# Side-chain requirements of a minibinder against a winged helix DNA-binding domain-containing protein

A surface rich in alanine and glycine offers a binder few large side chains to enclose, while charged residues nearby are costly to strip of water. The site considered here, on a winged helix DNA-binding domain-containing protein, poses both problems to a helical minibinder of 90 residues. All structures and effects described below are predictions of a structural model, plausible but not verified by experiment.

Target sequence: MTAAAETPEHPVNGLDDIVHQRVRLGILTIAHEARRVEFGYLRAQLQLTAGNLSQHLGVLETAGLVDVEKGYEGKRGRTWVTLTAAGSAALAAEIGRLKQLIARVEQR

Starting binder sequence: SSADLAGFSPEERASLLRLESMLRRIARKNITDPNDPQVKLLVKLGRKLKKKSPRAGRYLARLIKRFAKKASPKVSKLIKKIYRLVFFSQ

The two are predicted to dock like this:
């Protein structure tokens, strides 16, 4: 009998590789809490180099999850990040998947 | 739009919104190179969605066709190639 070999797909297989990365989850959650967030704030909060943060923002922008808007505040260059509708939905979906993982650990 | 997506699961909606956002960016930025990382990612995600949800895949097919119809000739050629890669790839 092989019924025991048939198991539901583990919820970890549904995790979103674009969203489920330490830095990118940080970017998305901070941008979710703030309507618009500045590059320097993100860098400070996530304790990143400018290059590392830029790379992760690029991944999110390529995936359509954030808009990155460059401009100025006075003579200083400013870079602003906002979630797209897709970014908000992707974060919500990933949170839902994480809740499923938590439930598995908490059930005996 | 979000109303069109009401009949899809949260997972399906998130995937479709992402693919739409990526198509919109391709059109806005006049991307024409099929080797562009954004194009490769879109094809990968589109294939994944089609496999997981044929109904969402059919919606995606209509979405891609709408973008191809509105795009400039060179971008439309790329979007049509994206359609083929997602739905008729080898």
């Amino acid at each position: 009998m092989t019924a025991a070999a048939e198991t539901p797909e583990h919820p970890v297989n549904g995790l979103d590789d674009i969203v489920h990365q330490r830095v990118r989850l940080g970017i998305l959650t901070i941008a979710h809490e703030a309507r618009r967030v500045e590059f320097g704030y993100l860098r400070a909060q996530l304790q990143l180099t400018a290059g590392n943060l830029s790379q992760h923002l690029g991944v999110l922008e390529t995936a359509g999850l954030v808009d990155v808007e460059k401009g100025y505040e006075g003579k200083r260059g400013r870079t602003w990040v906002t979630l797209t509708a897709a970014g908000s939905a992707a974060l919500a979906a990933e949170i839902g998947r994480l809740k499923q993982l938590i439930a598995r650990v908490e059930q005996r | 739009s979000s109303a069109d997506l009401a009949g899809f699961s949260p997972e399906e909606r998130a995937s479709l919104l992402r693919l739409e956002s990526m198509l919109r960016r391709i059109a806005r930025k006049n991307i024409t190179d099929p080797n562009d990382p954004q194009v490769k990612l879109l094809v990968k995600l589109g294939r994944k969605l089609k496999k997981k949800s044929p109904r969402a895949g059919r919606y995606l097919a209509r979405l891609i066709k709408r973008f191809a119809k509105k795009a400039s000739p060179k971008v439309s050629k790329l979007i049509k190639k994206i359609y083929r890669l997602v739905f008729f790839s080898q």

The starting design meets the target mainly through helix 1, with support from helix 2. It serves as the first running best, and each candidate is made from the running best and compared with it. All mutations are in the binder.

## L17F + S21H + R25H

In helix 1, Leu17 rests on target Ala86, Ser21 hydrogen-bonds to the backbone of target Gly64, and Arg25 forms a salt bridge with target Glu61. With all three replaced, the candidate is predicted to bind far more weakly, and the model cannot place it reliably. The new rings may be too bulky for this close approach, although no single mutation can be blamed.

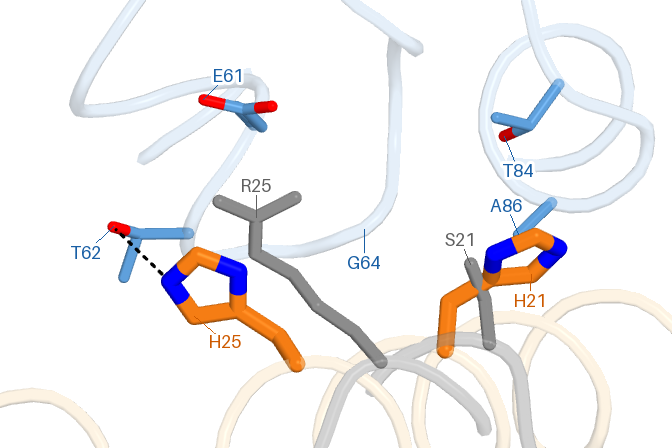
S21H and R25H near target Glu61, Gly64 and Ala86, with old side chains in gray, new ones in orange and target residues in blue. Here and below, any dashes link polar atoms that lie close in one sampled model; some don't hold up in repeat predictions, and the text doesn't count them.

## M22I

Met22, in helix 1, lies against target Ala63. Its replacement by isoleucine is predicted to be beneficial and is carried forward. Ile22 keeps that contact, and binder Leu41 now reaches target Ile18. The stiffer, branched side chain may help both helices settle against the nonpolar patch.

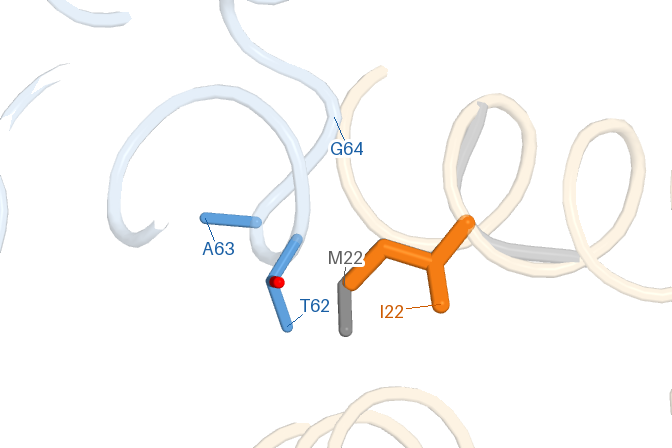
M22I beside target Thr62, Ala63 and Gly64.

## R18M + R24K + L45R

Arg18 in helix 1 pairs with target Asp16 and touches target Leu65, whereas Arg24 in helix 1 and Leu45 in helix 2 make no lasting contact. The candidate is predicted to bind far more tightly and becomes the running best, with all three mutations retained.

Met18 meets target Ala63, Arg45 forms salt bridges with target Asp16 and Asp17, and Lys24 stays out of the interface. A likely reading is a division of labor: helix 2 takes over the acidic loop, leaving position 18 free for nonpolar contact. The individual contributions are not separated here.

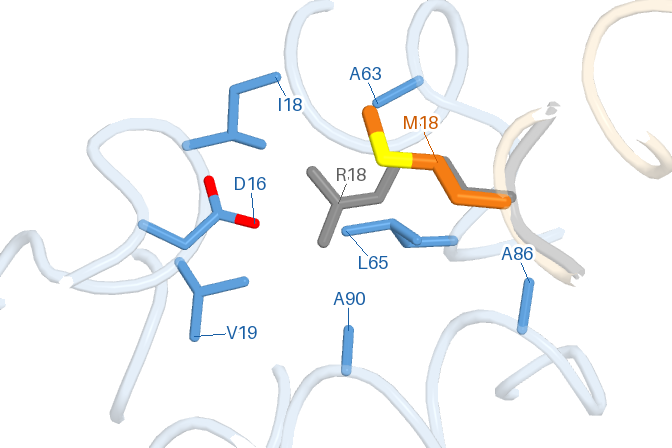
R18M among target Asp16, Ile18, Ala63 and Leu65.

## R25N + K51R + Y59H

Arg25 engages both the carboxylate and the backbone of target Glu61, while Lys51 in helix 2 and Tyr59 in helix 3 have no regular target partner. Predicted binding is essentially unchanged, and the running best stands. Asn25 only grazes target Glu61 and Gly64, but binder Lys29 picks up a salt bridge to Glu61, which may compensate.

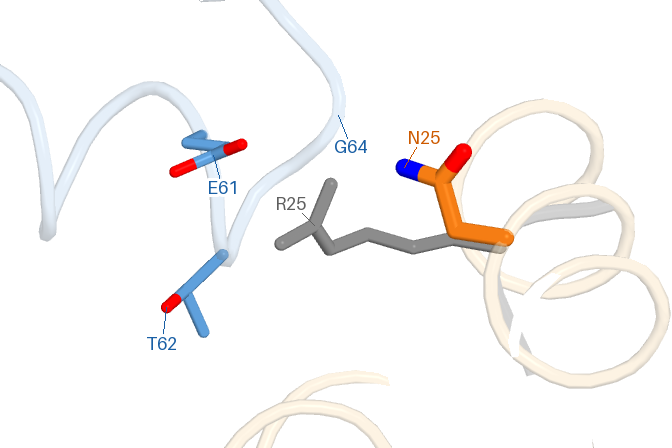
R25N near target Glu61, Thr62 and Gly64.

## Q38E + V39A + K51R

Of these helix 2 residues, only Gln38 consistently touches the target, at Thr62. The candidate scores far below the running best. Glu38 still meets Thr62, but binder Met18 loses target Ala63. An added negative charge near an acidic surface may be unfavorable, or the smaller Ala39 may loosen the binder's fold.

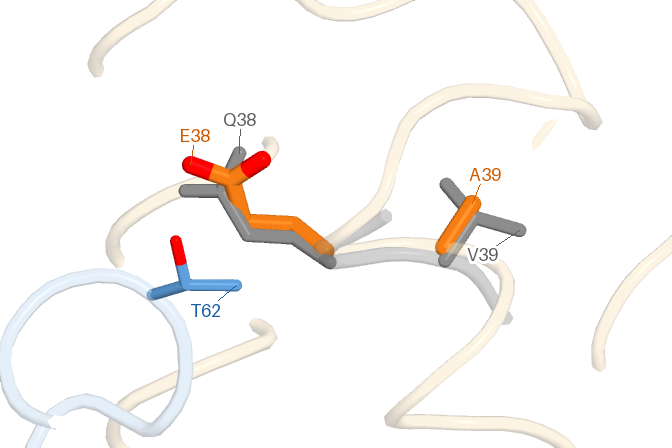
Q38E and V39A with target Thr62.

## E11Q + L17V + R25M

Along helix 1, Glu11 brushes target Arg97, Leu17 contacts target Ala86, and Arg25 holds target Glu61. The result is expected to be a much weaker binder. Gln11 and Val17 touch the same partners as before, but Met25 moves to target Gly64, and binder Ser21 loses its snug fit there. Since an earlier candidate tolerates Asn25, the loss of arginine alone is an incomplete explanation; the disturbed Ser21 and valine's low helix propensity may contribute.

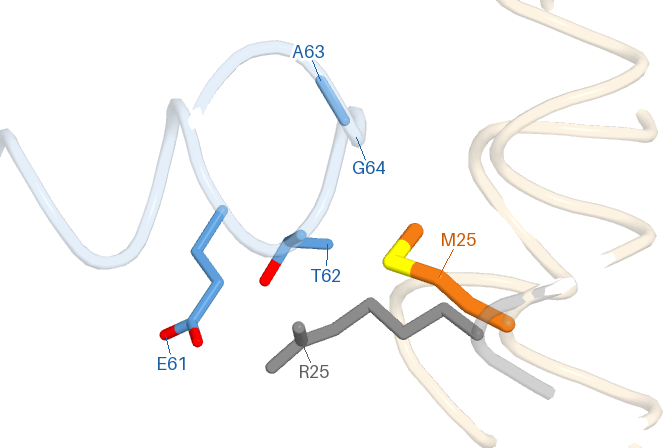
R25M beside target Glu61, Thr62, Ala63 and Gly64.

## M18Y + P37Y + Q38P

Met18 sits against target Ala63, while in helix 2 Pro37 skims target Thr62 and Gln38 leans on it. The combination is predicted to be strongly deleterious, and no dependable bound arrangement emerges. Moving proline further into the helix could distort it, and tyrosine may not fit where the flexible methionine does.

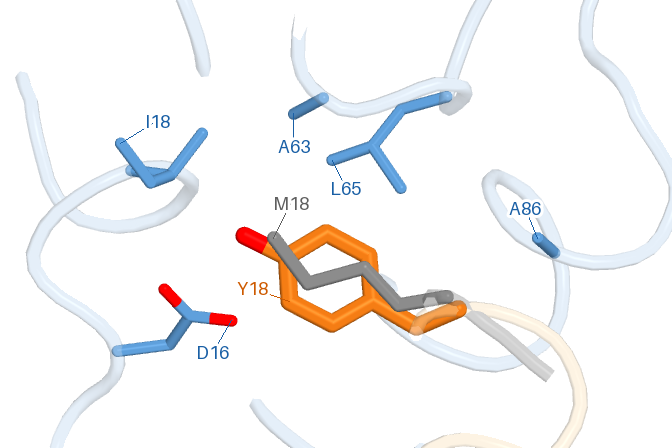
M18Y among target Asp16, Ile18, Ala63 and Leu65.

## R25K + R28A + R45A

Each of these arginines faces acidic target residues: Arg25 pairs with Glu61, Arg28 in helix 1 lightly touches Asp67, and Arg45 bridges Asp16 and Asp17. Predicted binding is greatly reduced. Lys25 finds a salt bridge with target Asp67, but neither alanine holds a contact. Release of the acidic loop from position 45 is a plausible major cause.

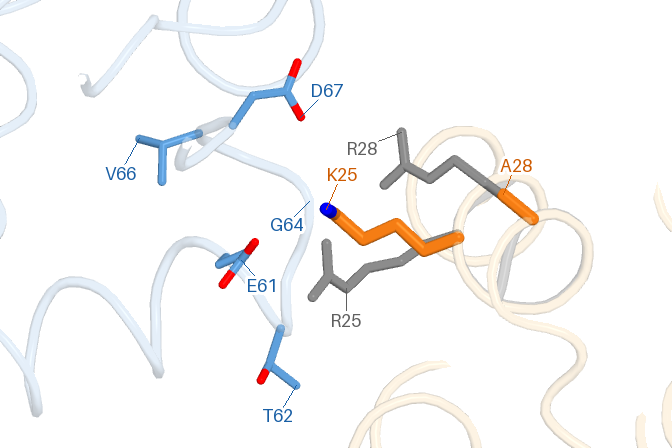
R25K and R28A near target Glu61, Gly64 and Asp67.

## E11R + A14G + M18Q

Glu11 lies just within reach of target Arg97, Ala14 in helix 1 contacts target Ala89, and Met18 contacts target Ala63. This candidate is predicted to bind much more weakly.

Arg11 brings a positive charge close to Arg97, and Gly14 nearly loses Ala89. Gln18 hydrogen-bonds to the Ala63 backbone and touches target Leu65. Binder Arg28 gains a salt bridge to target Asp67, but Arg25 loses its backbone hydrogen bond and Arg45 its bridge to target Asp17. Repulsion, a more flexible helix and reduced nonpolar contact probably outweigh the gains.

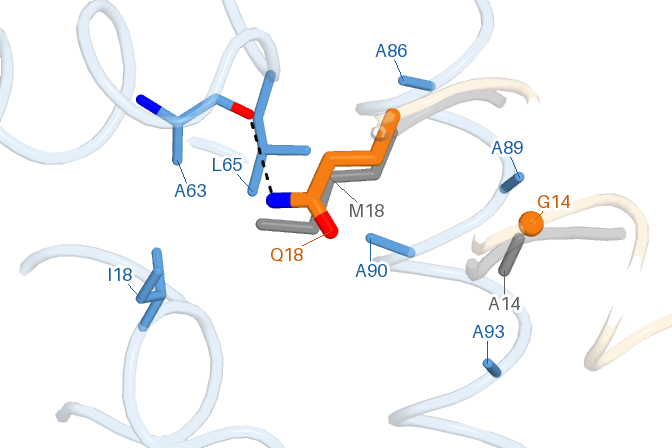
M18Q and A14G near target Ala63, Leu65 and Ala89.

## E11Q + I22Q + P37T

Ile22 rests on target Ala63, while Glu11 and Pro37 make marginal contact with target Arg97 and Thr62, respectively. The candidate scores far below the running best. Gln11 and Thr37 remain peripheral. Gln22 keeps Ala63 and adds a hydrogen bond to its backbone, but binder Met18 parts from that alanine. The new bond may not repay the cost of burying an amide in a nonpolar patch.

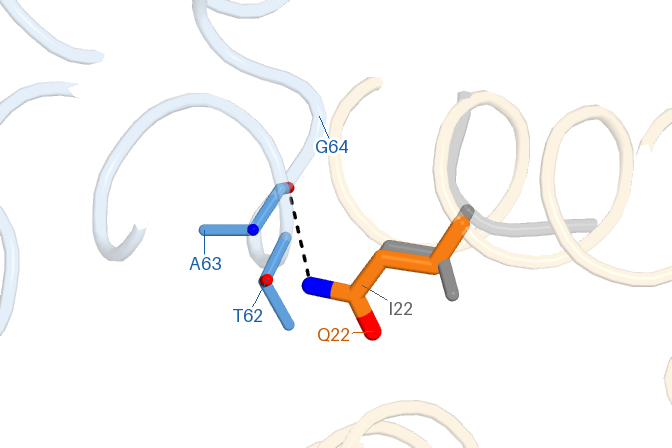
I22Q beside target Thr62, Ala63 and Gly64.

## L17G + Q38R + R45Q

Leu17 covers target Ala86, Gln38 meets target Thr62, and Arg45 pairs with target Asp16 and Asp17. Together the mutations are predicted to be deleterious. Arg38 retains Thr62, but Gly17 scarcely reaches Ala86, and Gln45 merely brushes target Ile18. Binder Met18 gains contact with that isoleucine, and Arg25 shifts from target Glu61 to Gly64 and Val66. These adjustments apparently cannot replace the lost salt bridges and leucine contact.

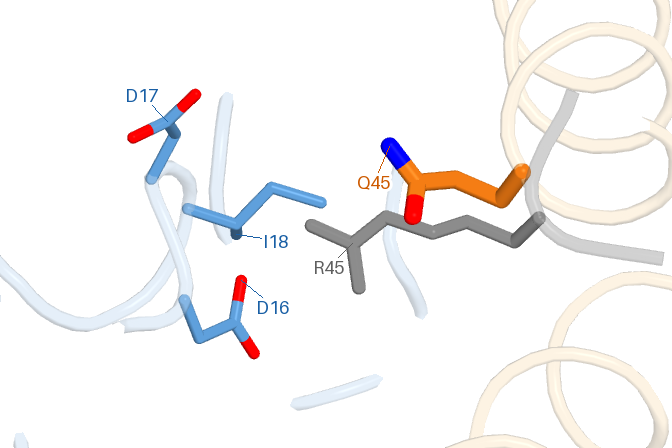
R45Q near target Asp16, Asp17 and Ile18.

## A14M + R25N + R45L

Ala14 fits against target Ala89, Arg25 engages target Glu61, and Arg45 holds the target's acidic loop. The candidate is expected to be a far weaker binder, and its position on the target is uncertain. Because Asn25 is tolerated in another combination, crowding at position 14 and the missing charge at 45 are the likelier causes.

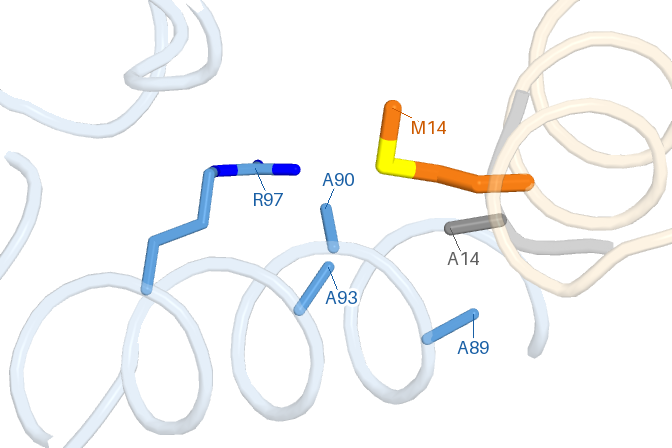
A14M near target Ala89, Ala90, Ala93 and Arg97.

## D36S + K51R + S89G

Asp36 and Ser89 lie in loops and Lys51 in helix 2, none in sustained contact with the target. Predicted binding is improved, and all three mutations join the running best.

The new residues also stay out of the interface. Binder Arg25, however, leaves target Glu61 to lie against Gly64, hydrogen-bond to the Val66 backbone and pair with Asp67. Removing a negative charge may suit this largely acidic site, but the contacts do not explain how the mutations produce the shift or the gain.

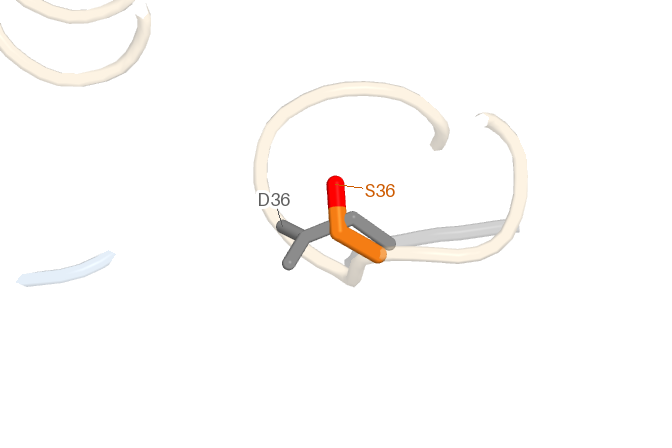
D36S, with no target residue close enough to be drawn.

## L17M

Leu17 contacts Ala86 on a target helix. Methionine in its place is predicted to be neutral, so leucine is kept. Met17 spreads across target Ala85, Ala86 and Ala89, but the broader contact may be offset by the cost of ordering a more flexible side chain.

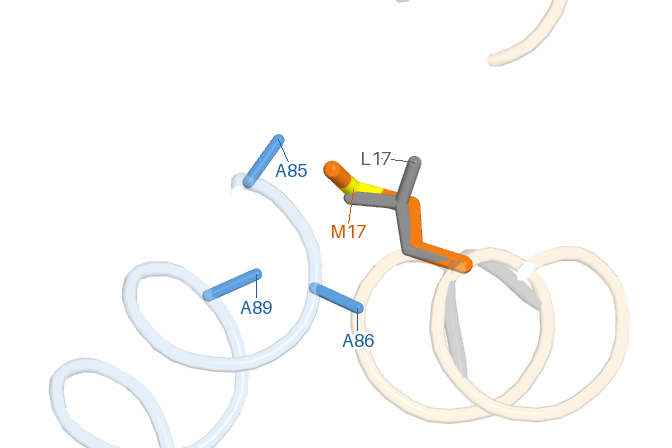
L17M against target Ala85, Ala86 and Ala89.

## A14D + R25H + P37L

Ala14 touches target Ala89, Arg25 spans target Gly64, Val66 and Asp67, and Pro37 now rests on target Thr62. Predicted binding is sharply reduced, with no trustworthy model of the complex. Aspartate puts a charge against nonpolar surface, and histidine lacks arginine's reach and dependable charge; either could contribute, as could the loss of proline.

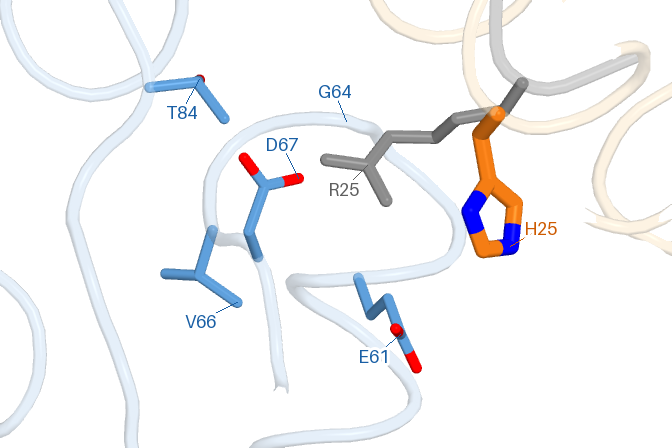
R25H near target Glu61, Gly64, Val66 and Asp67.

## A14D

Here Ala14, the partner of target Ala89, is mutated alone. The candidate is predicted to bind more weakly. Asp14 still touches Ala89, but binder Met18 loses target Leu65 and Arg45 loses its bridge to target Asp17. A carboxylate is probably poorly accommodated against this alanine-rich helix. The drop is smaller than with A14D + R25H + P37L, suggesting an additional cost from one or both of the other mutations.

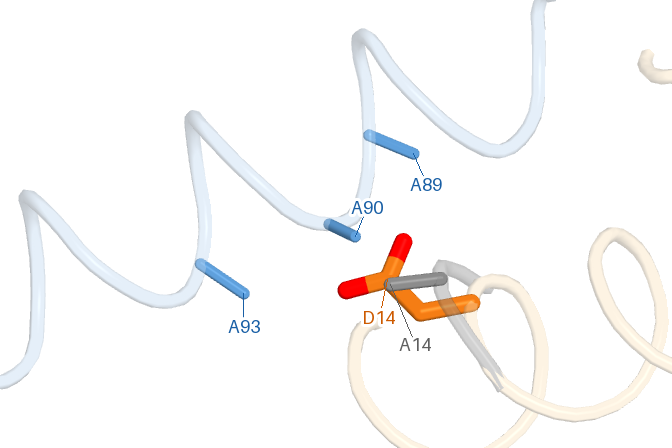
A14D facing target Ala89, Ala90 and Ala93.

## L41E

Leu41 in helix 2 lies against target Ile18 and Ala63. Glutamate here is predicted to be deleterious. Glu41 keeps only Ile18, and binder Met18 also loses Ala63. The charge likely disrupts the nonpolar cluster around that alanine, and the nearby acidic loop may repel it.

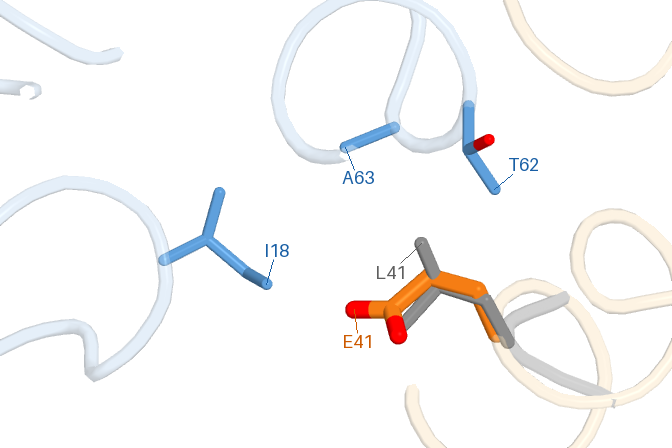
L41E beside target Ile18, Thr62 and Ala63.

## E11S + M18R + R25N

In the running best, Glu11 pairs with target Arg97, Met18 contacts target Ala63 and Leu65, and Arg25 reaches target Gly64, Val66 and Asp67. The candidate scores far below it. Ser11 makes no lasting contact, and Asn25 only hydrogen-bonds to the backbone of target Glu61. Arg18 touches Leu65 and recovers its original bridge to target Asp16, while binder Arg45 loses target Asp17. The two arginines may compete for one loop, compounding the loss of the other salt bridges.

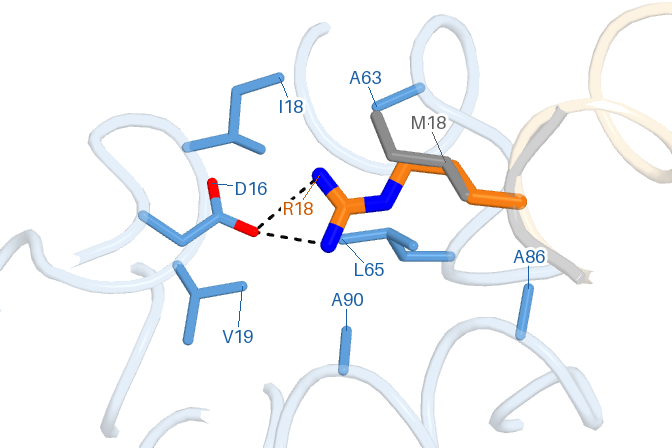
M18R among target Asp16, Ile18, Ala63 and Leu65.

## R28K

Arg28 forms a salt bridge with target Asp67. With lysine there, predicted binding is about unchanged, and the running best is retained. Lys28 has no persistent partner, while binder Arg25 gains a hydrogen bond to the backbone of target Glu61. The bridge from position 28 seems dispensable, perhaps because Arg25 also pairs with Asp67.

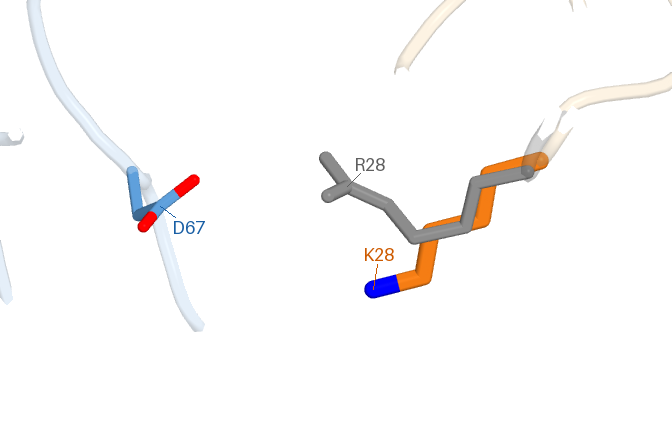
R28K with target Asp67.

## The final design and what the target favors

The overall best design carries R18M + M22I + R24K + D36S + L45R + K51R + S89G. It is predicted to bind far more tightly than the starting design, and its interface is modelled with confidence.

Final binder sequence: SSADLAGFSPEERASLLMLESILKRIARKNITDPNSPQVKLLVKRGRKLKRKSPRAGRYLARLIKRFAKKASPKVSKLIKKIYRLVFFGQ

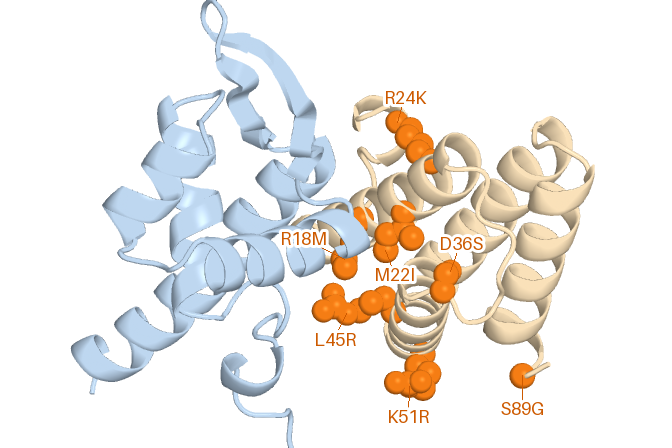
The final complex, with the target in pale blue, the binder in pale orange and the side chains that differ from the start as orange spheres.

The predictions favor a nonpolar center, in which binder Met18, Ile22 and Leu41 surround target Ala63 and extend to target Leu65 and Ile18. Against the target's alanine-rich helix, they favor a small, uncharged residue such as alanine at binder position 14, and leucine or methionine at 17. Binder Ser21 fits against target Gly64, and Pro37 and Gln38 against target Thr62, although none of these three is varied alone.

Around this center, the predictions favor complementary charge, most consistently an arginine at binder position 45 for target Asp16 and Asp17. Binder Arg25 can serve target Glu61 or Asp67 and appears to share that work with Lys29 and Arg28, while Glu11 pairs with target Arg97.

Single mutations argue against acidic residues at binder positions 14 and 41. Combined mutations argue, less conclusively, against polar residues at 18 and 22, aromatic rings along the contact face of helix 1, glycine at 14 or 17, glutamate or proline at 38, a positive charge at 11, and an uncharged residue at 45.